Designing a minibinder against a transcriptional regulator

The target is a transcriptional regulator, or possibly one domain of it.

Target sequence: MTKQKMPADERREYILKLLKEQEEPLSGREIAEKVGVSRQIIVGDMALLKAKNEPILATSQGYIYMYDSQESNGYERTIACYHKPEDTGKELNILVDHGVFVKDVTVDHPIYGEFTAQLRISNRIEVEKFVKQVQSSSAALLSELTEGIHLHTITADREELLDEAEKALNKAGFLVNKKV

The site spans helices, loops and an exposed strand, mixing nonpolar patches with charged side chains. The binder is a miniprotein of 94 residues.

Starting design: SARRHLRQVLLAMDKIRELLKEYGLDKNTHVRIELGFDENGISMTFLVVELDLDDEGNVEVLMAFEVYPGEYDTDEELYADVEQAFKEFLAERQ

The two are predicted to dock like this:
Amino acid sequence: MTKQKMPADERREYILKLLKEQEEPLSGREIAEKVGVSRQIIVGDMALLKAKNEPILATSQGYIYMYDSQESNGYERTIACYHKPEDTGKELNILVDHGVFVKDVTVDHPIYGEFTAQLRISNRIEVEKFVKQVQSSSAALLSELTEGIHLHTITADREELLDEAEKALNKAGFLVNKKV
Amino acid sequence: SARRHLRQVLLAMDKIRELLKEYGLDKNTHVRIELGFDENGISMTFLVVELDLDDEGNVEVLMAFEVYPGEYDTDEELYADVEQAFKEFLAERQ
Repeated sequence: MTKQKMPADERREYILKLLKEQEEPLSGREIAEKVGVSRQIIVGDMALLKAKNEPILATSQGYIYMYDSQESNGYERTIACYHKPEDTGKELNILVDHGVFVKDVTVDHPIYGEFTAQLRISNRIEVEKFVKQVQSSSAALLSELTEGIHLHTITADREELLDEAEKALNKAGFLVNKKV
Repeated sequence: SARRHLRQVLLAMDKIRELLKEYGLDKNTHVRIELGFDENGISMTFLVVELDLDDEGNVEVLMAFEVYPGEYDTDEELYADVEQAFKEFLAERQ
């Protein structure tokens, strides 16, 4: 029996099963071939799964399911940061050194709209990897994520960790002060 | 160059909004950009989302597709990629 086109909901459930069953990354092309759709449809499937809070990460080698996420289930905040792009590593290291998990970074551009990158950074090694990736790109929009005012969603197991991390960011001059 | 990249981001956004209007999908929708990293460097996913007016954090992703601003030699190549991806997703929504 030849391949049969799956309904979209069934296809996404199958993709999620594939990612959960394998520890190795699966490329979008590999998944598209397995389910009989274009790669663009797979991009859409991944966005929908991520919107449902599935911990899927796109890497240079394909998609992976992150079973052992360092994401805290405790306390969450959104903070606004401002600093020069070269201070990105310093900013993120302050957060992770305080036991704070950094979920994402968002910039709200008045013309282009909301730019978001999923970071899922919990340690200095992951900070270094991110900084290198940003530095290796010529894409102008990456400078928007590291230049100017940007938002982070951060989590920690205890509220005191978030408080101390924000104090350290403020002392370094990286927090945007609240307006009076 | 940075100028070509930013220009092509604008062209892609304009094309997506034009297609949304053409197919009657422009009410209460927003286009968001998600940046990622792949074997070729930085990838850009354009998300068309519908926001819940109740502010309960509900966001429905209506469509999502990759576009490569800065990597097209002509505007027509960019428009063709955007239109093809958009129509493939429309066919999925039947």

All structures here are computer models, and all binding effects are predicted from them, not measured. Each candidate is made from the running best and compared with it.

1. What does isoleucine in place of Leu35 do? This leucine, on the binder's first strand, shares a backbone hydrogen bond with target Thr116 and rests against Leu141, Leu142 and Leu145. Result: The mutation is predicted to improve binding and is carried forward. Ile35 retains target Thr116 and Leu141, trades the other leucines for Phe115 and Ala117, and adds a backbone hydrogen bond with Gln118. Isoleucine's branching near the backbone favors strands, which may help extend the pairing.

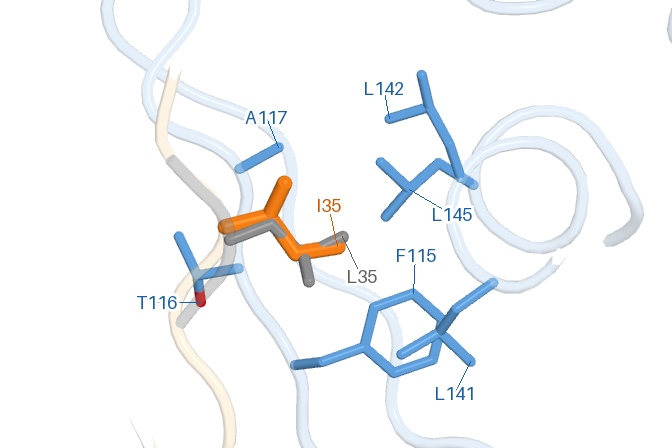
Isoleucine (orange) in place of Leu35 (gray), with target residues in blue, including Phe115, Thr116, Ala117 and Leu141. Throughout, dashed lines are the polar contacts of just the one model drawn; the text follows the consensus of the predictions, so the two can differ.

2. How does methionine fare in place of Phe37, a first-strand residue lying against target Gln118, Phe130, Gln133 and Leu142? Result: This candidate is a poorer predicted binder. Met37 keeps all those neighbors except Gln118, which also loses its hydrogen bond with binder Glu34. A flexible chain probably fills this space less well than a flat ring.

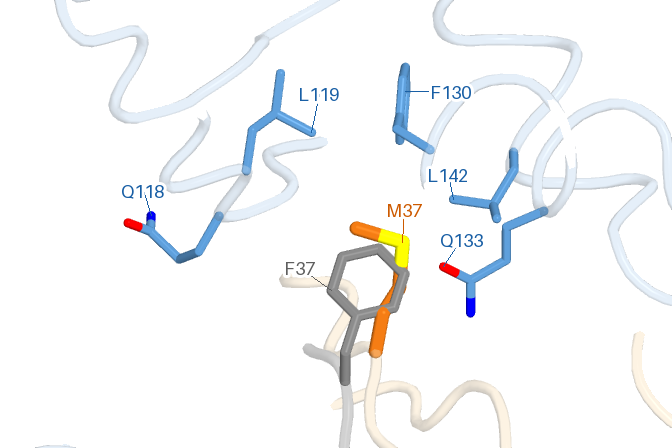
Methionine in place of Phe37, near target Gln118, Leu119, Phe130, Gln133 and Leu142.

3. What happens with leucine in place of Ile33 and valine in place of Met44? On the first strand, Ile33 pairs with the backbone of target Glu114 and Thr116 and touches Phe115 and Leu141; on the second, Met44 also touches Leu141. Result: Together they are predicted to impair binding. Both positions largely lose target Leu141, and binder Ile35 loses its backbone bond to Gln118. Looser packing may be responsible, but neither mutation can be singled out.

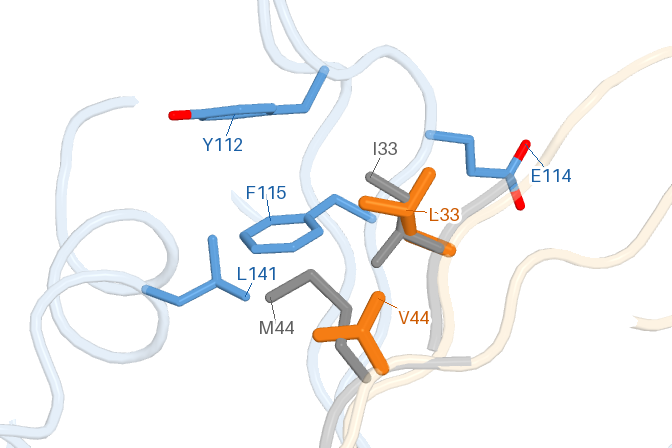
Leucine in place of Ile33 and valine in place of Met44, near target Glu114, Phe115 and Leu141.

4. What about methionine in place of Leu10, which meets target Ile111 and Tyr112 from the binder's first helix? Result: Predicted binding is poorer. Met10 touches the same residues, so local contacts do not explain the outcome, although binder Ile35 loses its backbone bond to target Gln118.

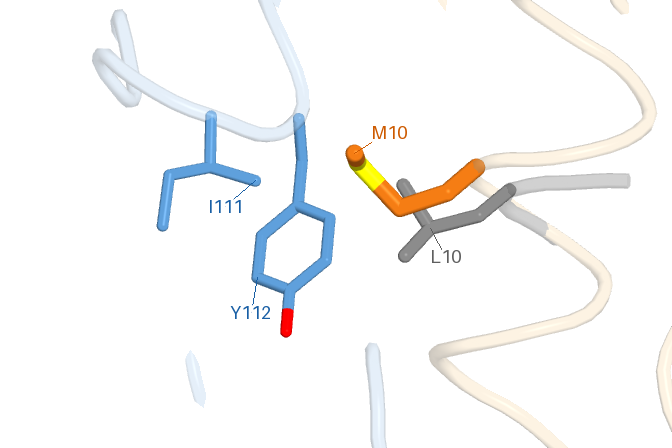
Methionine in place of Leu10, beside target Ile111 and Tyr112.

5. Binder Glu39, in a loop, lies against target Ser60 and shares a backbone hydrogen bond with it. What does glutamine in its place do? Result: It is predicted to impair binding. Gln39 lacks that bond and only grazes target Ser60 and Gln133, suggesting that the loop settles differently without the charge.

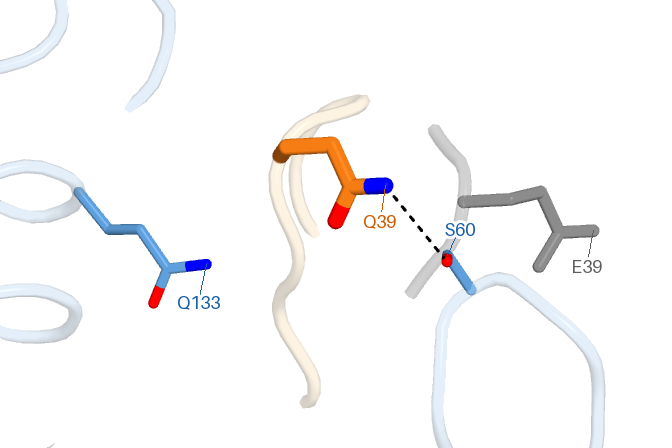
Glutamine in place of Glu39, near target Ser60 and Gln133, with the earlier binder overlaid on the new pose.

6. Does asparagine in place of Asp38 matter? This first-strand aspartate only brushes target Thr59 and Ser60. Result: The candidate is a poorer predicted binder. Asn38 makes the same faint contacts, which leave the difference unexplained.

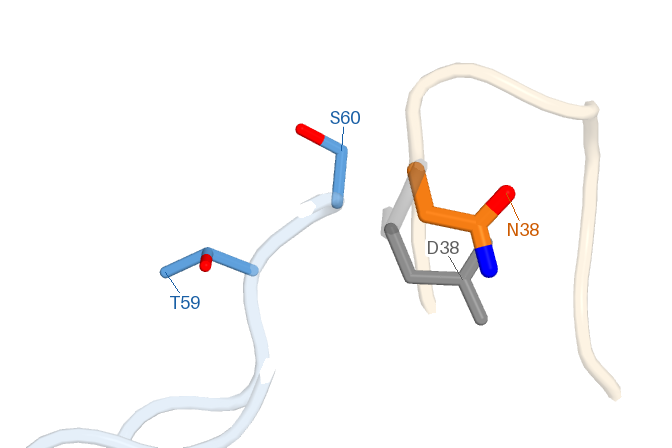
Asparagine in place of Asp38, beside target Thr59 and Ser60.

7. What follows from glutamine in place of Glu92? On the binder's second helix, this glutamate forms salt bridges with target Lys5 and Arg11 and leans on Ile41. Result: The mutation is predicted to impair binding. Gln92 still touches Ile41, but the salt bridges disappear. Since the side chains are similar in size, the missing negative charge is the likely cause.

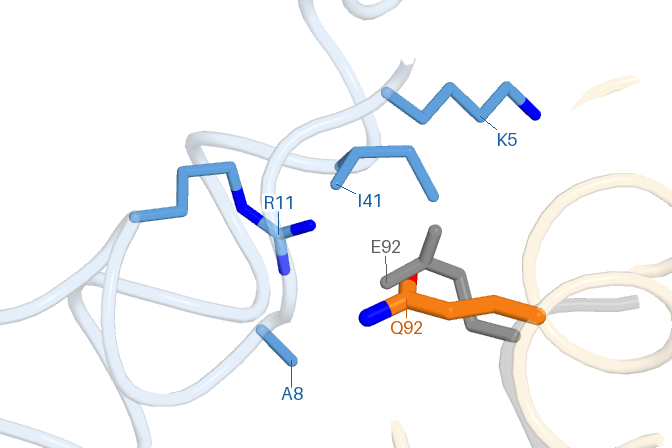
Glutamine in place of Glu92, near target Lys5, Ala8, Arg11 and Ile41.

8. How does leucine fare in place of Glu66? This third-strand residue forms a salt bridge with target Arg39, hydrogen bonds through its backbone to Gln40, and touches Val43. Result: Leucine gives a poorer predicted binder. The Gln40 and Val43 contacts survive, but a nonpolar side chain cannot pair with Arg39, which probably accounts for the decline. Binder Ile35 also loses its backbone bond to target Gln118.

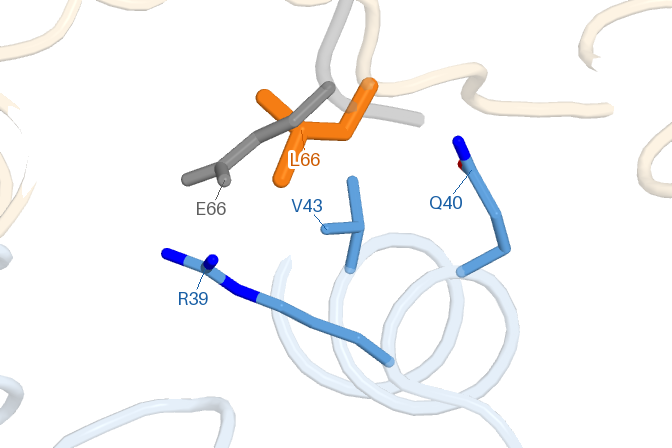
Leucine in place of Glu66, near target Arg39, Gln40 and Val43.

9. What does arginine do in place of His5, a first-helix residue resting on target Ala139 and Ala140? Result: It is predicted to impair binding. Arg5 leaves the alanines and merely skims target Ser138 and Leu141, while binder Glu34 and Ile35 lose contacts with target Gln118. A long, charged chain may fit this small nonpolar patch poorly.

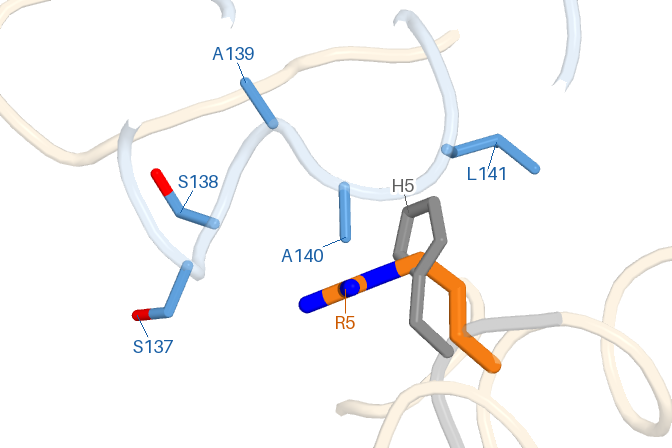
Arginine in place of His5, beside target Ser137 through Leu141.

10. And leucine in place of His5, facing the same target alanines? Result: This too is a poorer predicted binder. Leu5 makes only glancing contact with target Ala140, and binder Ile35 loses its backbone bond to Gln118. Both replacements suggest that histidine's compact ring fits here in a way that neither length nor nonpolar character reproduces.

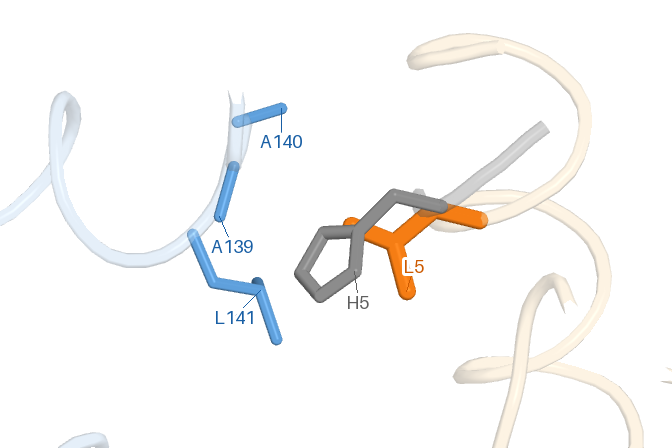
Leucine in place of His5, beside target Ala139, Ala140 and Leu141.

11. What happens with glycine in place of Ile42, which contacts target Ala139 and Leu142 from the second strand? Result: The mutation is predicted to improve binding and joins Ile35 in the running best. Gly42 only grazes target Gln133, but binder Asp38 now touches Thr59 and hydrogen bonds to the Ser60 backbone, and binder Ala2 reaches Ala140. Some contacts vanish, including binder Arg32's salt bridge with target Glu114. Removing bulk may let the binder settle into a better overall fit.

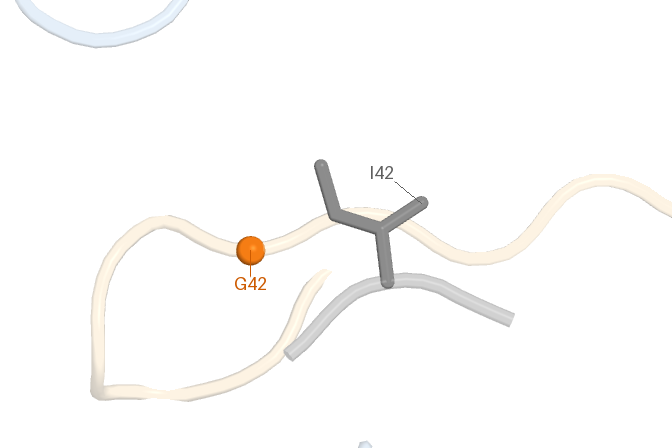
Glycine in place of Ile42, with the earlier binder overlaid on the new pose and no target residue close enough to draw.

12. Binder Glu92 now pairs with target Arg11 and touches Ile41. How does tryptophan fare in its place? Result: It makes a poorer predicted binder. Trp92 lies against target Lys5, Met6 and Val37 instead, and this new packing apparently cannot repay the lost salt bridge.

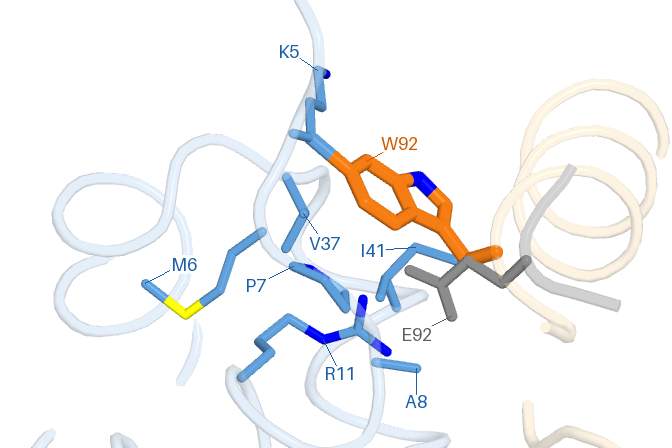
Tryptophan in place of Glu92, near target Lys5, Met6, Arg11, Val37 and Ile41.

13. What about glycine in place of Glu92, opposite target Arg11 and Ile41? Result: Glycine is predicted to impair binding. It has no stable target contact, and binder Ala85 and Glu88 lose hold of target Gln40 and Ser38, respectively. Besides removing the charge, glycine may loosen the helix.

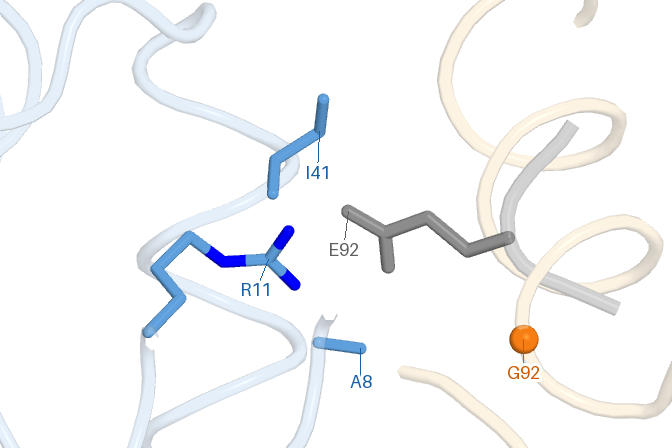
Glycine in place of Glu92, near target Ala8, Arg11 and Ile41.

14. What comes of tryptophan in place of Met13 together with glutamate in place of Gly36? Met13, on the first helix, just brushes target Tyr112, while Gly36, on the first strand, has no consistent partner. Result: This better predicted binder becomes the running best. Trp13 rests against target Tyr112 and hydrogen bonds to its backbone; Glu36 touches target Gln118 and forms a salt bridge with Arg120. The broad ring and the complementary charge could each help, but their contributions cannot be separated.

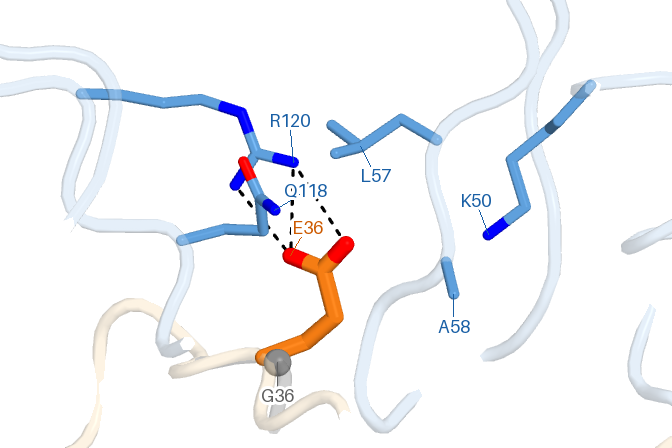
Glutamate in place of Gly36, with target Lys50, Leu57, Ala58, Gln118 and Arg120.

15. What does tyrosine do in place of Gly41, a second-strand residue in faint contact with target Gln133? Result: Predicted binding is about the same, so glycine stays. Tyr41 lies against target Ser60, but a ring on this small polar residue seems to bring no net benefit.

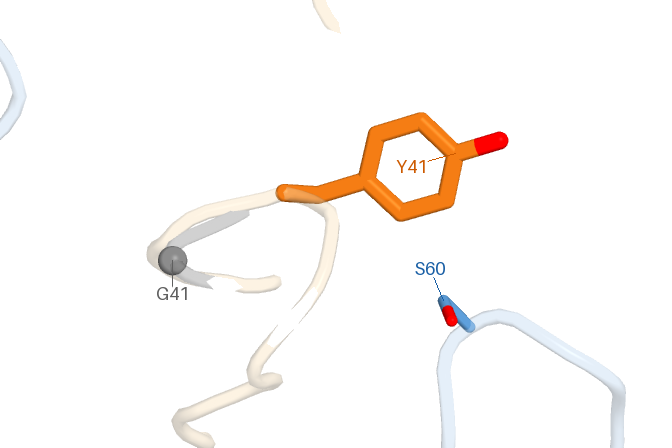
Tyrosine in place of Gly41, near target Ser60, with the earlier binder overlaid on the new pose.

16. How does aspartate fare in place of Glu92, the partner of target Arg11 and Ile41? Result: Predicted binding is essentially unchanged, and glutamate is retained. Asp92 touches target Ala8 instead of Ile41 but preserves the Arg11 salt bridge. Alongside the glutamine, tryptophan and glycine candidates, this suggests that charge matters more here than exact length.

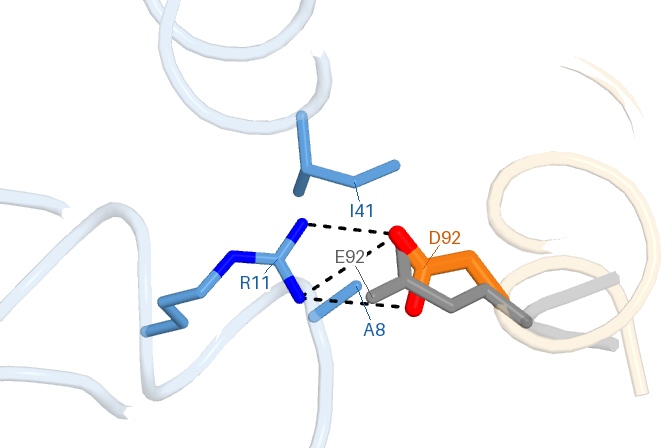
Aspartate in place of Glu92, near target Ala8, Arg11 and Ile41.

17. Does asparagine in place of Asp14 matter? This first-helix aspartate scarcely reaches target Tyr112. Result: The candidate is a comparable predicted binder, and the running best stands. Asn14 is just as peripheral, so this charge probably contributes little to the interface.

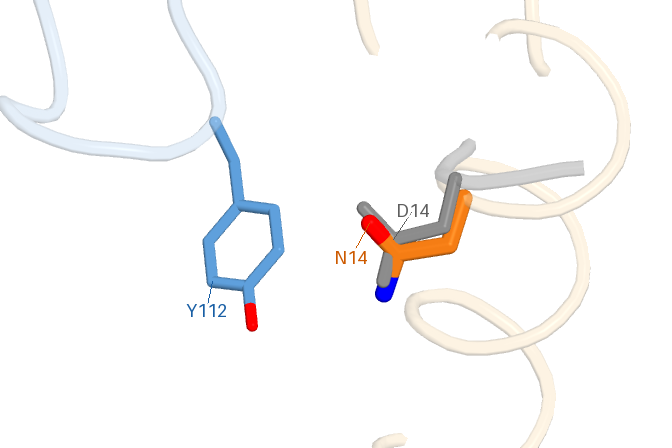
Asparagine in place of Asp14, beside target Tyr112.

The overall best is candidate 14, which carries isoleucine in place of Leu35, glycine in place of Ile42, tryptophan in place of Met13 and glutamate in place of Gly36. It is a far better predicted binder than the start, and its interface is modelled with confidence.

Final design: SARRHLRQVLLAWDKIRELLKEYGLDKNTHVRIEIEFDENGGSMTFLVVELDLDDEGNVEVLMAFEVYPGEYDTDEELYADVEQAFKEFLAERQ

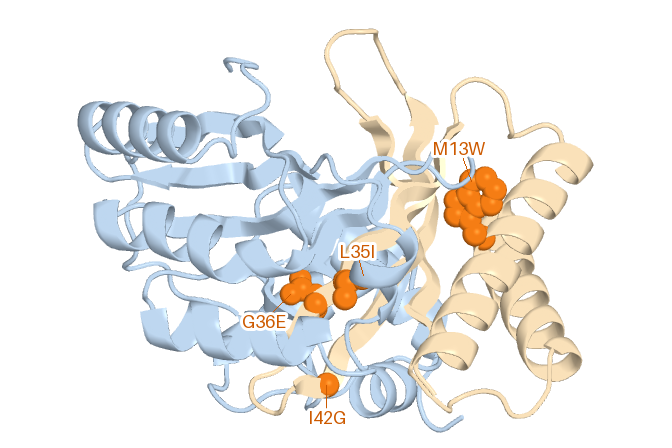
The final complex, with the target pale blue, the binder pale orange and the side chains that differ from the start as orange spheres.

The predictions favor a binder whose first strand pairs with the target backbone at Glu114, Thr116 and Gln118. Along it, they favor isoleucines at binder positions 33 and 35 and an aromatic ring at 37, against target Phe130 and Leu142. On the first helix, His5 and Leu10 are preferred to the replacements tried. Tryptophan at 13 and glutamate at 36 are favored as a pair, reaching target Tyr112 and Arg120, while position 42 does better with glycine than with isoleucine.

The predictions also favor acidic side chains opposite the target's arginines: glutamate at binder position 66 for Arg39, and glutamate or aspartate at 92 for Arg11. They argue against neutralizing these acids or binder Asp38 and Glu39, against swapping the Phe37 ring for a flexible chain, and against giving up the salt bridges at 66 and 92 for nonpolar bulk.